Nanobody design against a winged helix-turn-helix regulator

The target is a winged helix-turn-helix transcriptional regulator from Methanosarcinaceae.

Target sequence: MEKKKLIVASNDDDYLRYFVIDKNLNEKERKILSLLRRSSCRHILIQLLNNPDLNNKDLSLAVGLSPSTISWNLNKLVEAGVIERKKTGRISNFTIIDPTAVVELLICYKESFLDTLVDSFIETWEFKNSK

Starting nanobody, numbered sequentially rather than by an antibody scheme: QVQLQESGGGLVQAGGSLRLSCVASGRTSSANAMVWFRQAPGKERKFVAAILLQRTGYAESVKGRFTISRDNAKNTVHLQMNSLKPEDTAVYYCHSYRYSSGEEYWGKGTQVTVSS

In silico complex, binder last:
């Protein structure tokens, strides 16, 4: 388990992550977390959280990776049961099967990714869900 | 930015039940974790239970006896405490943590006293 850094960081977040997520990860959540630790998969999932039903071309542009790299990562995400493919003619669109689980893991493991795109996603997501 | 107010504490016999509530006001978000801590006299504040989105977690000492729940429409978190023991005697604090900023918000606490 990767902990929040550290000496000056709040210890309350470590307890929350440990008791809520780490102790109770099921098989599905472990798969999602392992894929989130790969930057390409993580960025694809963030794009799909922001804009459901994107296709390969949309994701290639948004993530800044080649179409073949995007396709390879999308196939891995589909094989793991994290996203689903919907085909309309020649074009496949993708959606996350359980977006709440992905968001929970992004929030709880935010510090372990060392990724400003995660930070930006959480900030925007919190704002959209503010009252 | 966020104010938390606990209620529902009191004196109860061992084996009894209490239901704590925490009402949040101000700029709240479903992304904020809502947490219960407790502090017995002369001891450190300790984690009791937390809720984030659809997930809940409990300290081992309360698992099976306490249940945390959340009503986002009312910005309220509850802690149902059953099978209370004298060891559960403490001030119970509601806590919210905003992941985007690391900001923490604390209520002023509610006293729970369990007599034997």
């Amino acid at each position: 388990m990767e902990k929040k850094k550290l000496i000056v960081a709040s210890n309350d977040d470590d307890y929350l992550r440990y008791f809520v997520i780490d102790k109770n990860l099921n098989e599905k959540e472990r798969k999602i977390l392992s894929l989130l630790r790969r930057s390409s998969c993580r960025h694809i999932l963030i794009q799909l959280l922001n804009n459901p039903d994107l296709n390969n071309k949309d994701l290639s542009l948004a993530v800044g990776l080649s179409p073949s790299t995007i396709s390879w990562n999308l196939n891995k995400l589909v094989e793991a049961g994290v996203i689903e493919r919907k085909k309309t003619g020649r074009i496949s669109n993708f959606t996350i099967i359980d977006p709440t689980a992905v968001v929970e893991l992004l929030i709880c493991y935010k510090e372990s990714f060392l990724d400003t795109l995660v930070d930006s996603f959480i900030e925007t997501w919190e704002f959209k869900n503010s009252k | 930015q966020v104010q938390l107010q606990e209620s529902g504490g009191g004196l109860v016999q061992a084996g009894g039940s209490l239901r704590l509530s925490c009402v949040a006001s101000g700029r709240t978000s479903s992304a904020n974790a809502m947490v219960w801590f407790r502090q017995a006299p002369g001891k450190e504040r300790k984690f009791v239970a937390a809720i984030l989105l659809q997930r809940t977690g409990y300290a081992e000492s309360v698992k099976g006896r306490f249940t945390i729940s959340r009503d986002n429409a009312k910005n309220t978190v509850h802690l149902q405490m059953n099978s209370l023991k004298p060891e559960d005697t403490a001030v119970y604090y509601c806590h919210s943590y905003r992941y985007s900023s690391g900001e923490e918000y604390w209520g002023k606490g509610t006293q729970v006293t369990v007599s034997s």

All structures and binding effects described here come from computed models of the complex, not from measurements.

The first candidate, Leu53Tyr in the nanobody's CDR2, is predicted to be harmful. Leu53 rests against the target's Thr100, Val103, Glu104 and Trp125, whereas the tyrosine version cannot be placed reliably on the target. A large ring with a hydroxyl may fit poorly among these helical residues. The starting design stays.

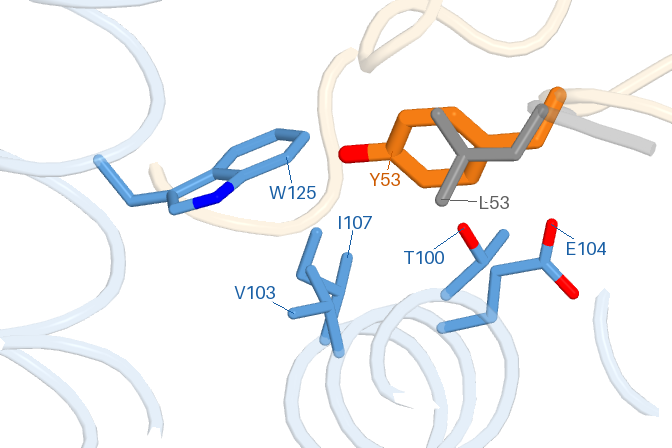
Leu53Tyr beside target Thr100, Val103, Glu104 and Trp125, with the old side chain in gray, the new one in orange and target residues in blue. Here and below, any dashes link polar atoms that lie close in one sampled model; the discussion ignores those that don't recur across predictions.

Combining Gly26Tyr and Ser30Leu in CDR1, Arg55Val in CDR2 and Arg98Lys in CDR3 gives a predicted loss, with no dependable model of the complex. Gly26, Ser30 and Arg98 only graze the target, but Arg55 lies against its Ile21 and Glu104 and forms a salt bridge with its Glu29. Valine cannot keep that charge pair, which is a plausible cause, though the edit is not tested alone. None of the edits is kept.

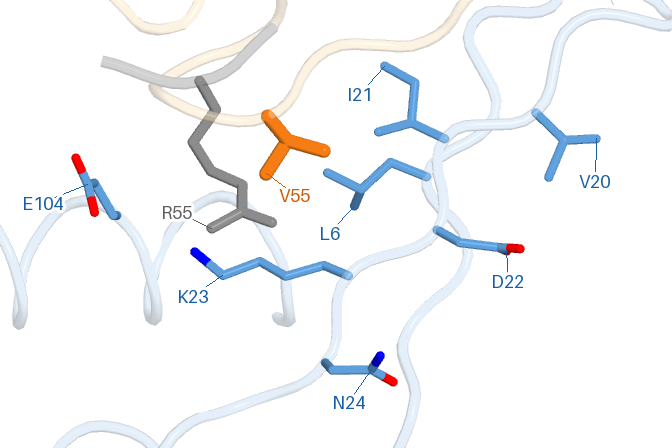
Arg55Val with target Ile21, Asp22, Lys23 and Glu104.

With Leu53Ile, the modelled interface improves. Isoleucine stays against target Thr100, Glu104 and Trp125, while the contact with target Val103 drops away, as does a salt bridge from framework Glu60 to target Lys23. These contacts do not explain the gain, although a hydrophobic side chain that branches nearer the backbone may suit the site. This candidate becomes the best design so far.

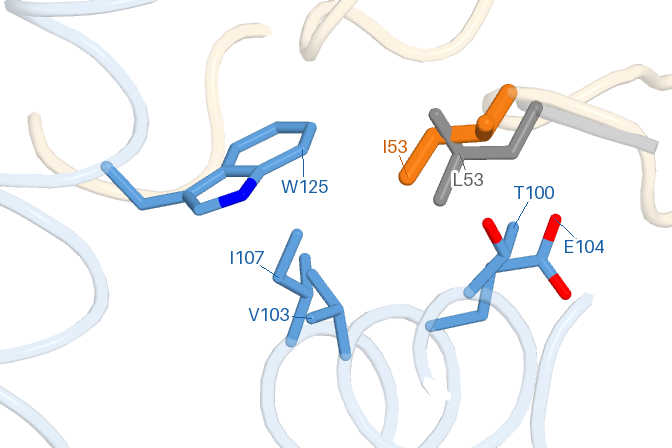
Leu53Ile among target Thr100, Val103, Glu104 and Trp125.

Ile51Gly, in CDR2, is predicted to be harmless but brings no gain. Ile51 only brushes target Phe19, and glycine makes no consistent contact. Elsewhere, the nanobody's Phe47 meets target Tyr15 and its Ile53 backbone hydrogen-bonds to target Glu104, while its Leu52 leaves target Ile107. These changes may offset one another, and Ile51 is retained.

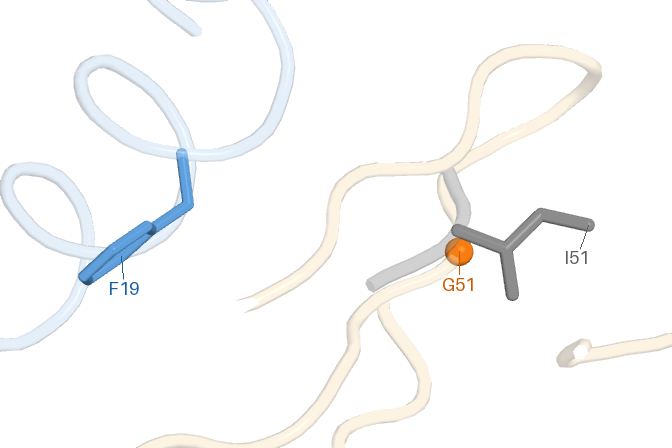
Ile51Gly next to target Phe19.

The candidate carrying Ser30Asn, Ile51Thr, Ile53Tyr and Gly57Thr comes out far behind in the prediction and is dropped. It has no convincing placement on the target. Of the replaced residues, only Ile53 is closely engaged; Ser30, Ile51 and Gly57 merely skim target Asn129, Phe19 and Asn24, respectively. Tyrosine at 53 is a likely contributor, given its earlier result alone, but the other edits may add to the loss.

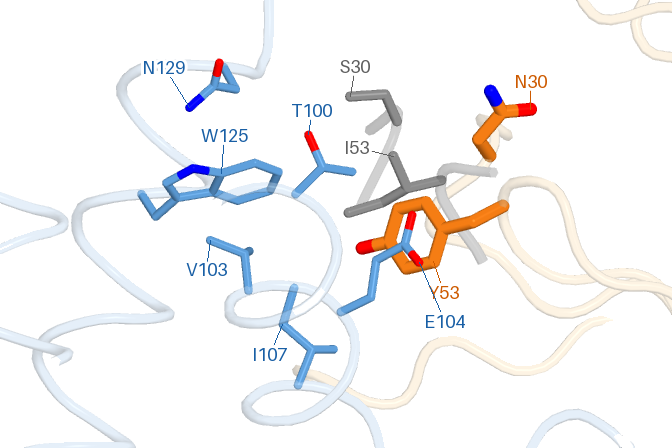
Ile53Tyr and Ser30Asn with target Thr100, Glu104, Trp125 and Asn129.

Ile53Asn on its own is a large predicted loss. The isoleucine's packing against target Thr100, Glu104 and Trp125 gives way to a complex too uncertain to interpret. Asparagine is not much smaller than isoleucine but is polar, so the result suggests that this patch needs a nonpolar partner. Ile53 stays.

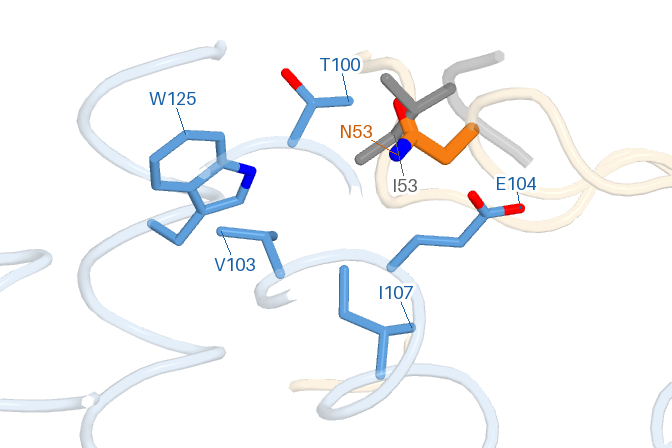
Ile53Asn with target Thr100, Glu104, Ile107 and Trp125.

When Ser30Tyr, Ile53Thr, Tyr97Leu and Ser100Lys are made together, the modelled interface deteriorates sharply, and no reliable arrangement emerges. Beforehand, Ser30 and Tyr97 make little or no contact, while Ser100 in CDR3 hydrogen-bonds to target Glu126 through both backbone and side chain. Lysine complements glutamate in charge but may be too long to reproduce that geometry, and threonine makes position 53 smaller and more polar. The effects cannot be separated, and the whole set is discarded.

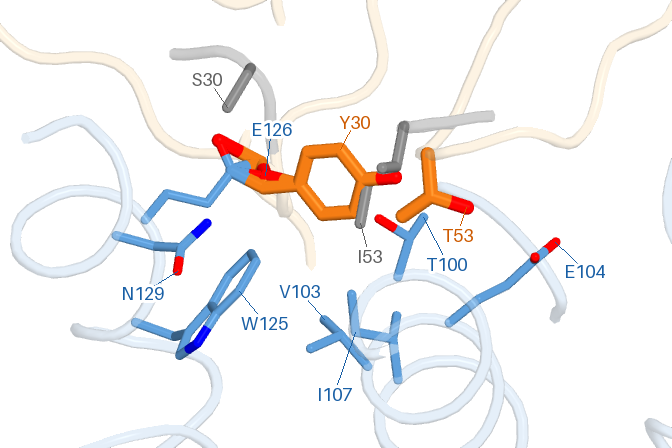
Ile53Thr and Ser30Tyr with target Glu104, Trp125, Glu126 and Asn129.

A set of CDR2 edits, Ile51Val, Ile53Val, Arg55His and Gly57Asn, is predicted to be very harmful. In the best design so far, Arg55 pairs with target Glu29 and holds target Glu104 through packing and a backbone hydrogen bond. Histidine is shorter and mostly uncharged, and valine at 53 offers less surface to target Trp125. Either could matter, but there is no trustworthy model of the new contacts. These edits are not carried forward.

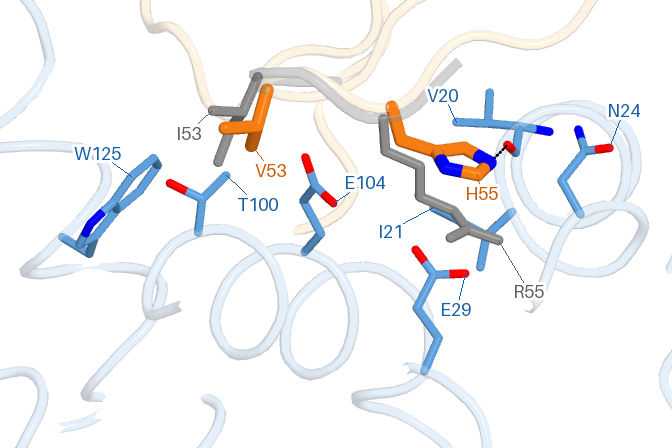
Arg55His and Ile53Val with target Glu29, Thr100, Glu104 and Trp125.

Ile51Val alone leaves the prediction about level. The faint contact with target Phe19 disappears at no evident cost, which suggests that the preceding loss comes from the other edits or from their combination. The best design so far keeps Ile51.

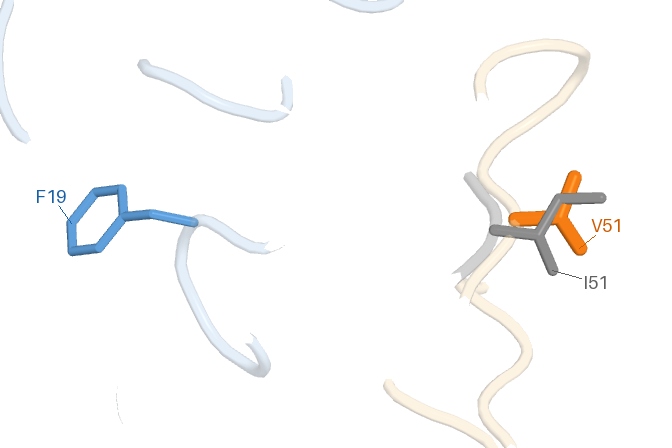
Ile51Val next to target Phe19.

Ile51Trp brings a large predicted loss and is set aside. Where isoleucine just reaches target Phe19, tryptophan leaves the nanobody without a well-defined position on the target. Since glycine and valine are both tolerated, excess bulk is the likely problem, perhaps because the indole ring distorts CDR2.

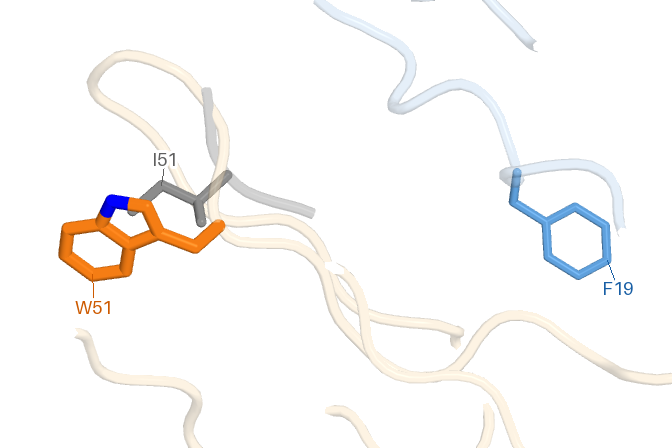
Ile51Trp next to target Phe19.

Gln54Glu, also in CDR2, comes out ahead in the prediction. Like glutamine, glutamate lies against target Thr100 and hydrogen-bonds through its backbone to target Glu104. It also puts a negative charge near that same Glu104, which would normally be unfavorable, and the nanobody's Ile53 loses touch with target Thr100. The contacts therefore do not account for the gain. Glu54 joins Ile53 in the best design so far.

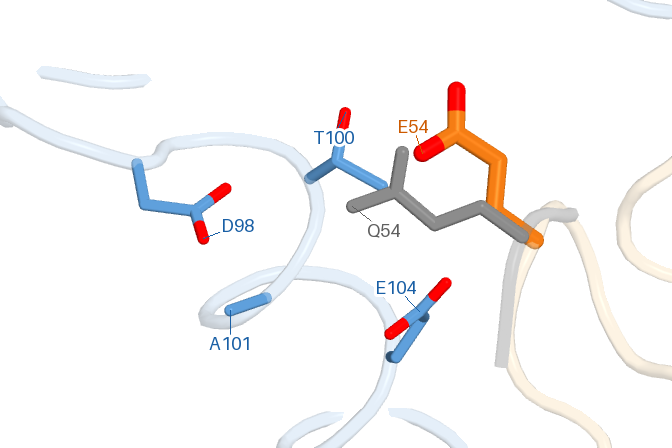
Gln54Glu with target Asp98, Thr100, Ala101 and Glu104.

In CDR3, Tyr99Arg is predicted to be strongly harmful. The tyrosine sits against target Phe19, Ile107 and Lys110. Arginine keeps the latter two, forms a salt bridge with target Asp13, and makes hydrogen bonds with the target's Ile107 backbone and Glu126. However, it gives up Phe19, the nanobody shifts, and its Arg98 comes away from target Glu126. The lost packing may outweigh the new polar contacts in this setting, and Tyr99 stays.

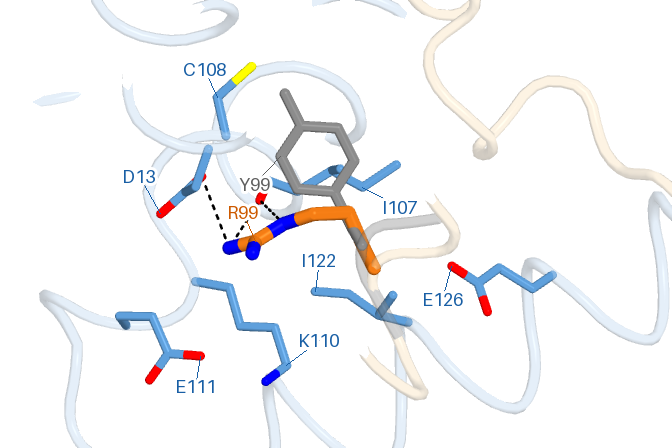
Tyr99Arg with target Asp13, Ile107, Lys110 and Glu126.

The modelled interface deteriorates with Ala33Ile in CDR1. Alanine scarcely reaches target Phe19, whereas isoleucine presses on both Tyr15 and Phe19 of the target. The nanobody moves, and its His95 and Tyr97 also engage target Tyr15. The added contacts do not explain the loss, though the movement may worsen the overall fit. The edit is not kept.

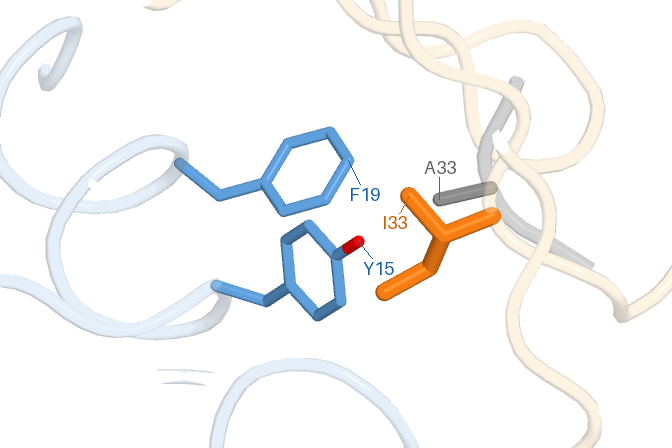
Ala33Ile with target Tyr15 and Phe19.

Ile53Leu, which restores the original residue, falls far behind in the prediction. Isoleucine at this stage contacts target Val103, Glu104 and Trp125, while the leucine version has no settled binding arrangement. The direction agrees with the earlier comparison of these isomers. The size is harder to explain, because this candidate differs from the starting design only by Glu54, so positions 53 and 54 may depend on each other. Ile53 is retained.

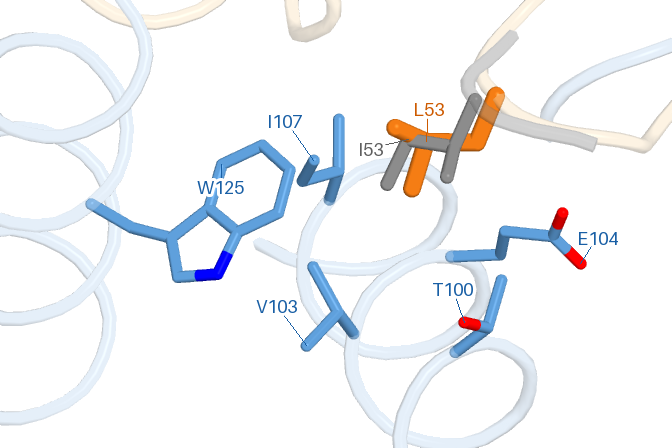
Ile53Leu among target Thr100, Val103, Glu104 and Trp125.

Together, Ser30Tyr, Thr56Met, Tyr97Thr and Tyr99Arg are predicted to be helpful. Where Ser30 only grazes target Trp125 and Asn129, tyrosine lies against both and hydrogen-bonds to Asn129. Position 56 stays marginal, trading a light touch on target Asp22 for one on target Phe19. Thr97 makes a backbone hydrogen bond to target Tyr15, where Tyr97 has no lasting contact. Arg99 gives up target Phe19 but lies along the target's Tyr15, Ile107, Lys110 and Ile122. It also hydrogen-bonds to the backbone of target Ile107 and Cys108 and, through its own backbone, to target Glu126.

The nanobody shifts as well, bringing its Ala33 and Leu52 onto target Tyr15 and its Ala50 onto target Tyr18, while its Arg98 leaves target Glu126. Since Tyr99Arg alone is a large predicted loss, the accompanying edits seem either to accommodate it or to outweigh it. A smaller residue at 97 might make room for the new arrangement, but no single edit can be credited. All four are carried into the best design so far.

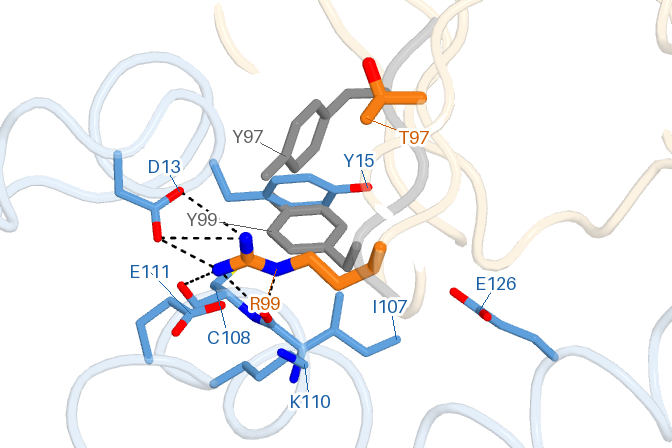
Tyr99Arg and Tyr97Thr with target Tyr15, Ile107, Cys108, Lys110 and Glu126.

On this background, Ala33Ile is predicted to be neutral. Alanine already contacts target Tyr15 and Phe19, so isoleucine finds no new partner. As the nanobody shifts, its Thr97 gains a hydrogen bond to target Tyr15, its Arg98 meets target Glu126, and its Arg99 forms a salt bridge with target Glu111. In exchange, its Thr28 and Ser29 lose their hold on target Lys131 and Glu126. The gains in CDR3 may balance the losses in CDR1, and Ala33 stays.

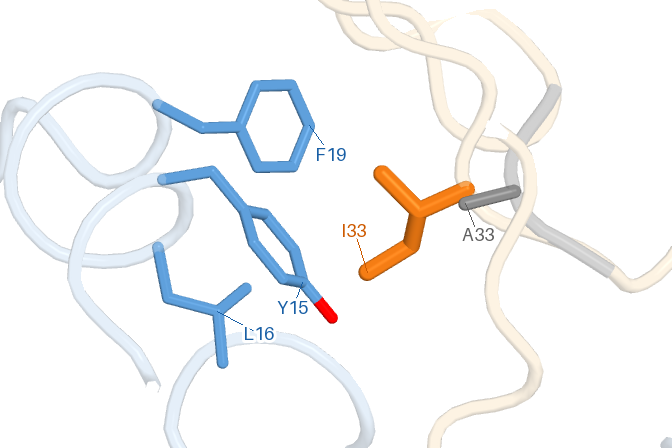
Ala33Ile with target Tyr15, Leu16 and Phe19.

The best design overall carries Ser30Tyr, Leu53Ile, Gln54Glu, Thr56Met, Tyr97Thr and Tyr99Arg. It comes out far ahead of the starting nanobody in the prediction, and its interface is modelled with moderate confidence.

Final sequence: QVQLQESGGGLVQAGGSLRLSCVASGRTSYANAMVWFRQAPGKERKFVAAILIERMGYAESVKGRFTISRDNAKNTVHLQMNSLKPEDTAVYYCHSTRRSSGEEYWGKGTQVTVSS

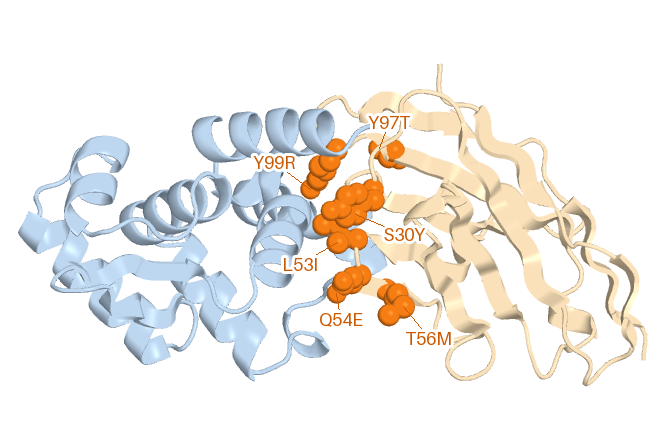
The whole final complex, with the target in pale blue, the nanobody in pale orange and the side chains that differ from the start as orange spheres.

Against this target, the predictions most clearly favor isoleucine at nanobody position 53, facing target Val103, Glu104 and Trp125. Beside it, they prefer glutamate to glutamine at 54, and every improved design keeps Arg55, which pairs with target Glu29. The target's aromatic patch of Tyr15, Tyr18 and Phe19 is covered by the nanobody's nonpolar Ala33, Val35, Phe47, Ala50 and Leu52. Hydrogen bonds tie the nanobody's Thr28 to target Lys131, and its Ser29 and Ser100 to target Glu126. The nanobody's aromatic Tyr30, small Thr97 and long, hydrogen-bonding Arg99 are favored as a set with Met56, with no evidence that any helps alone.

The predictions argue against tyrosine, asparagine or a return to leucine at 53, against tryptophan at 51, where smaller residues are tolerated, and against introducing Arg99 by itself. Enlarging Ala33 to isoleucine is neutral at best. Replacing Arg55 or Ser100 also looks risky, although that evidence comes only from combined edits.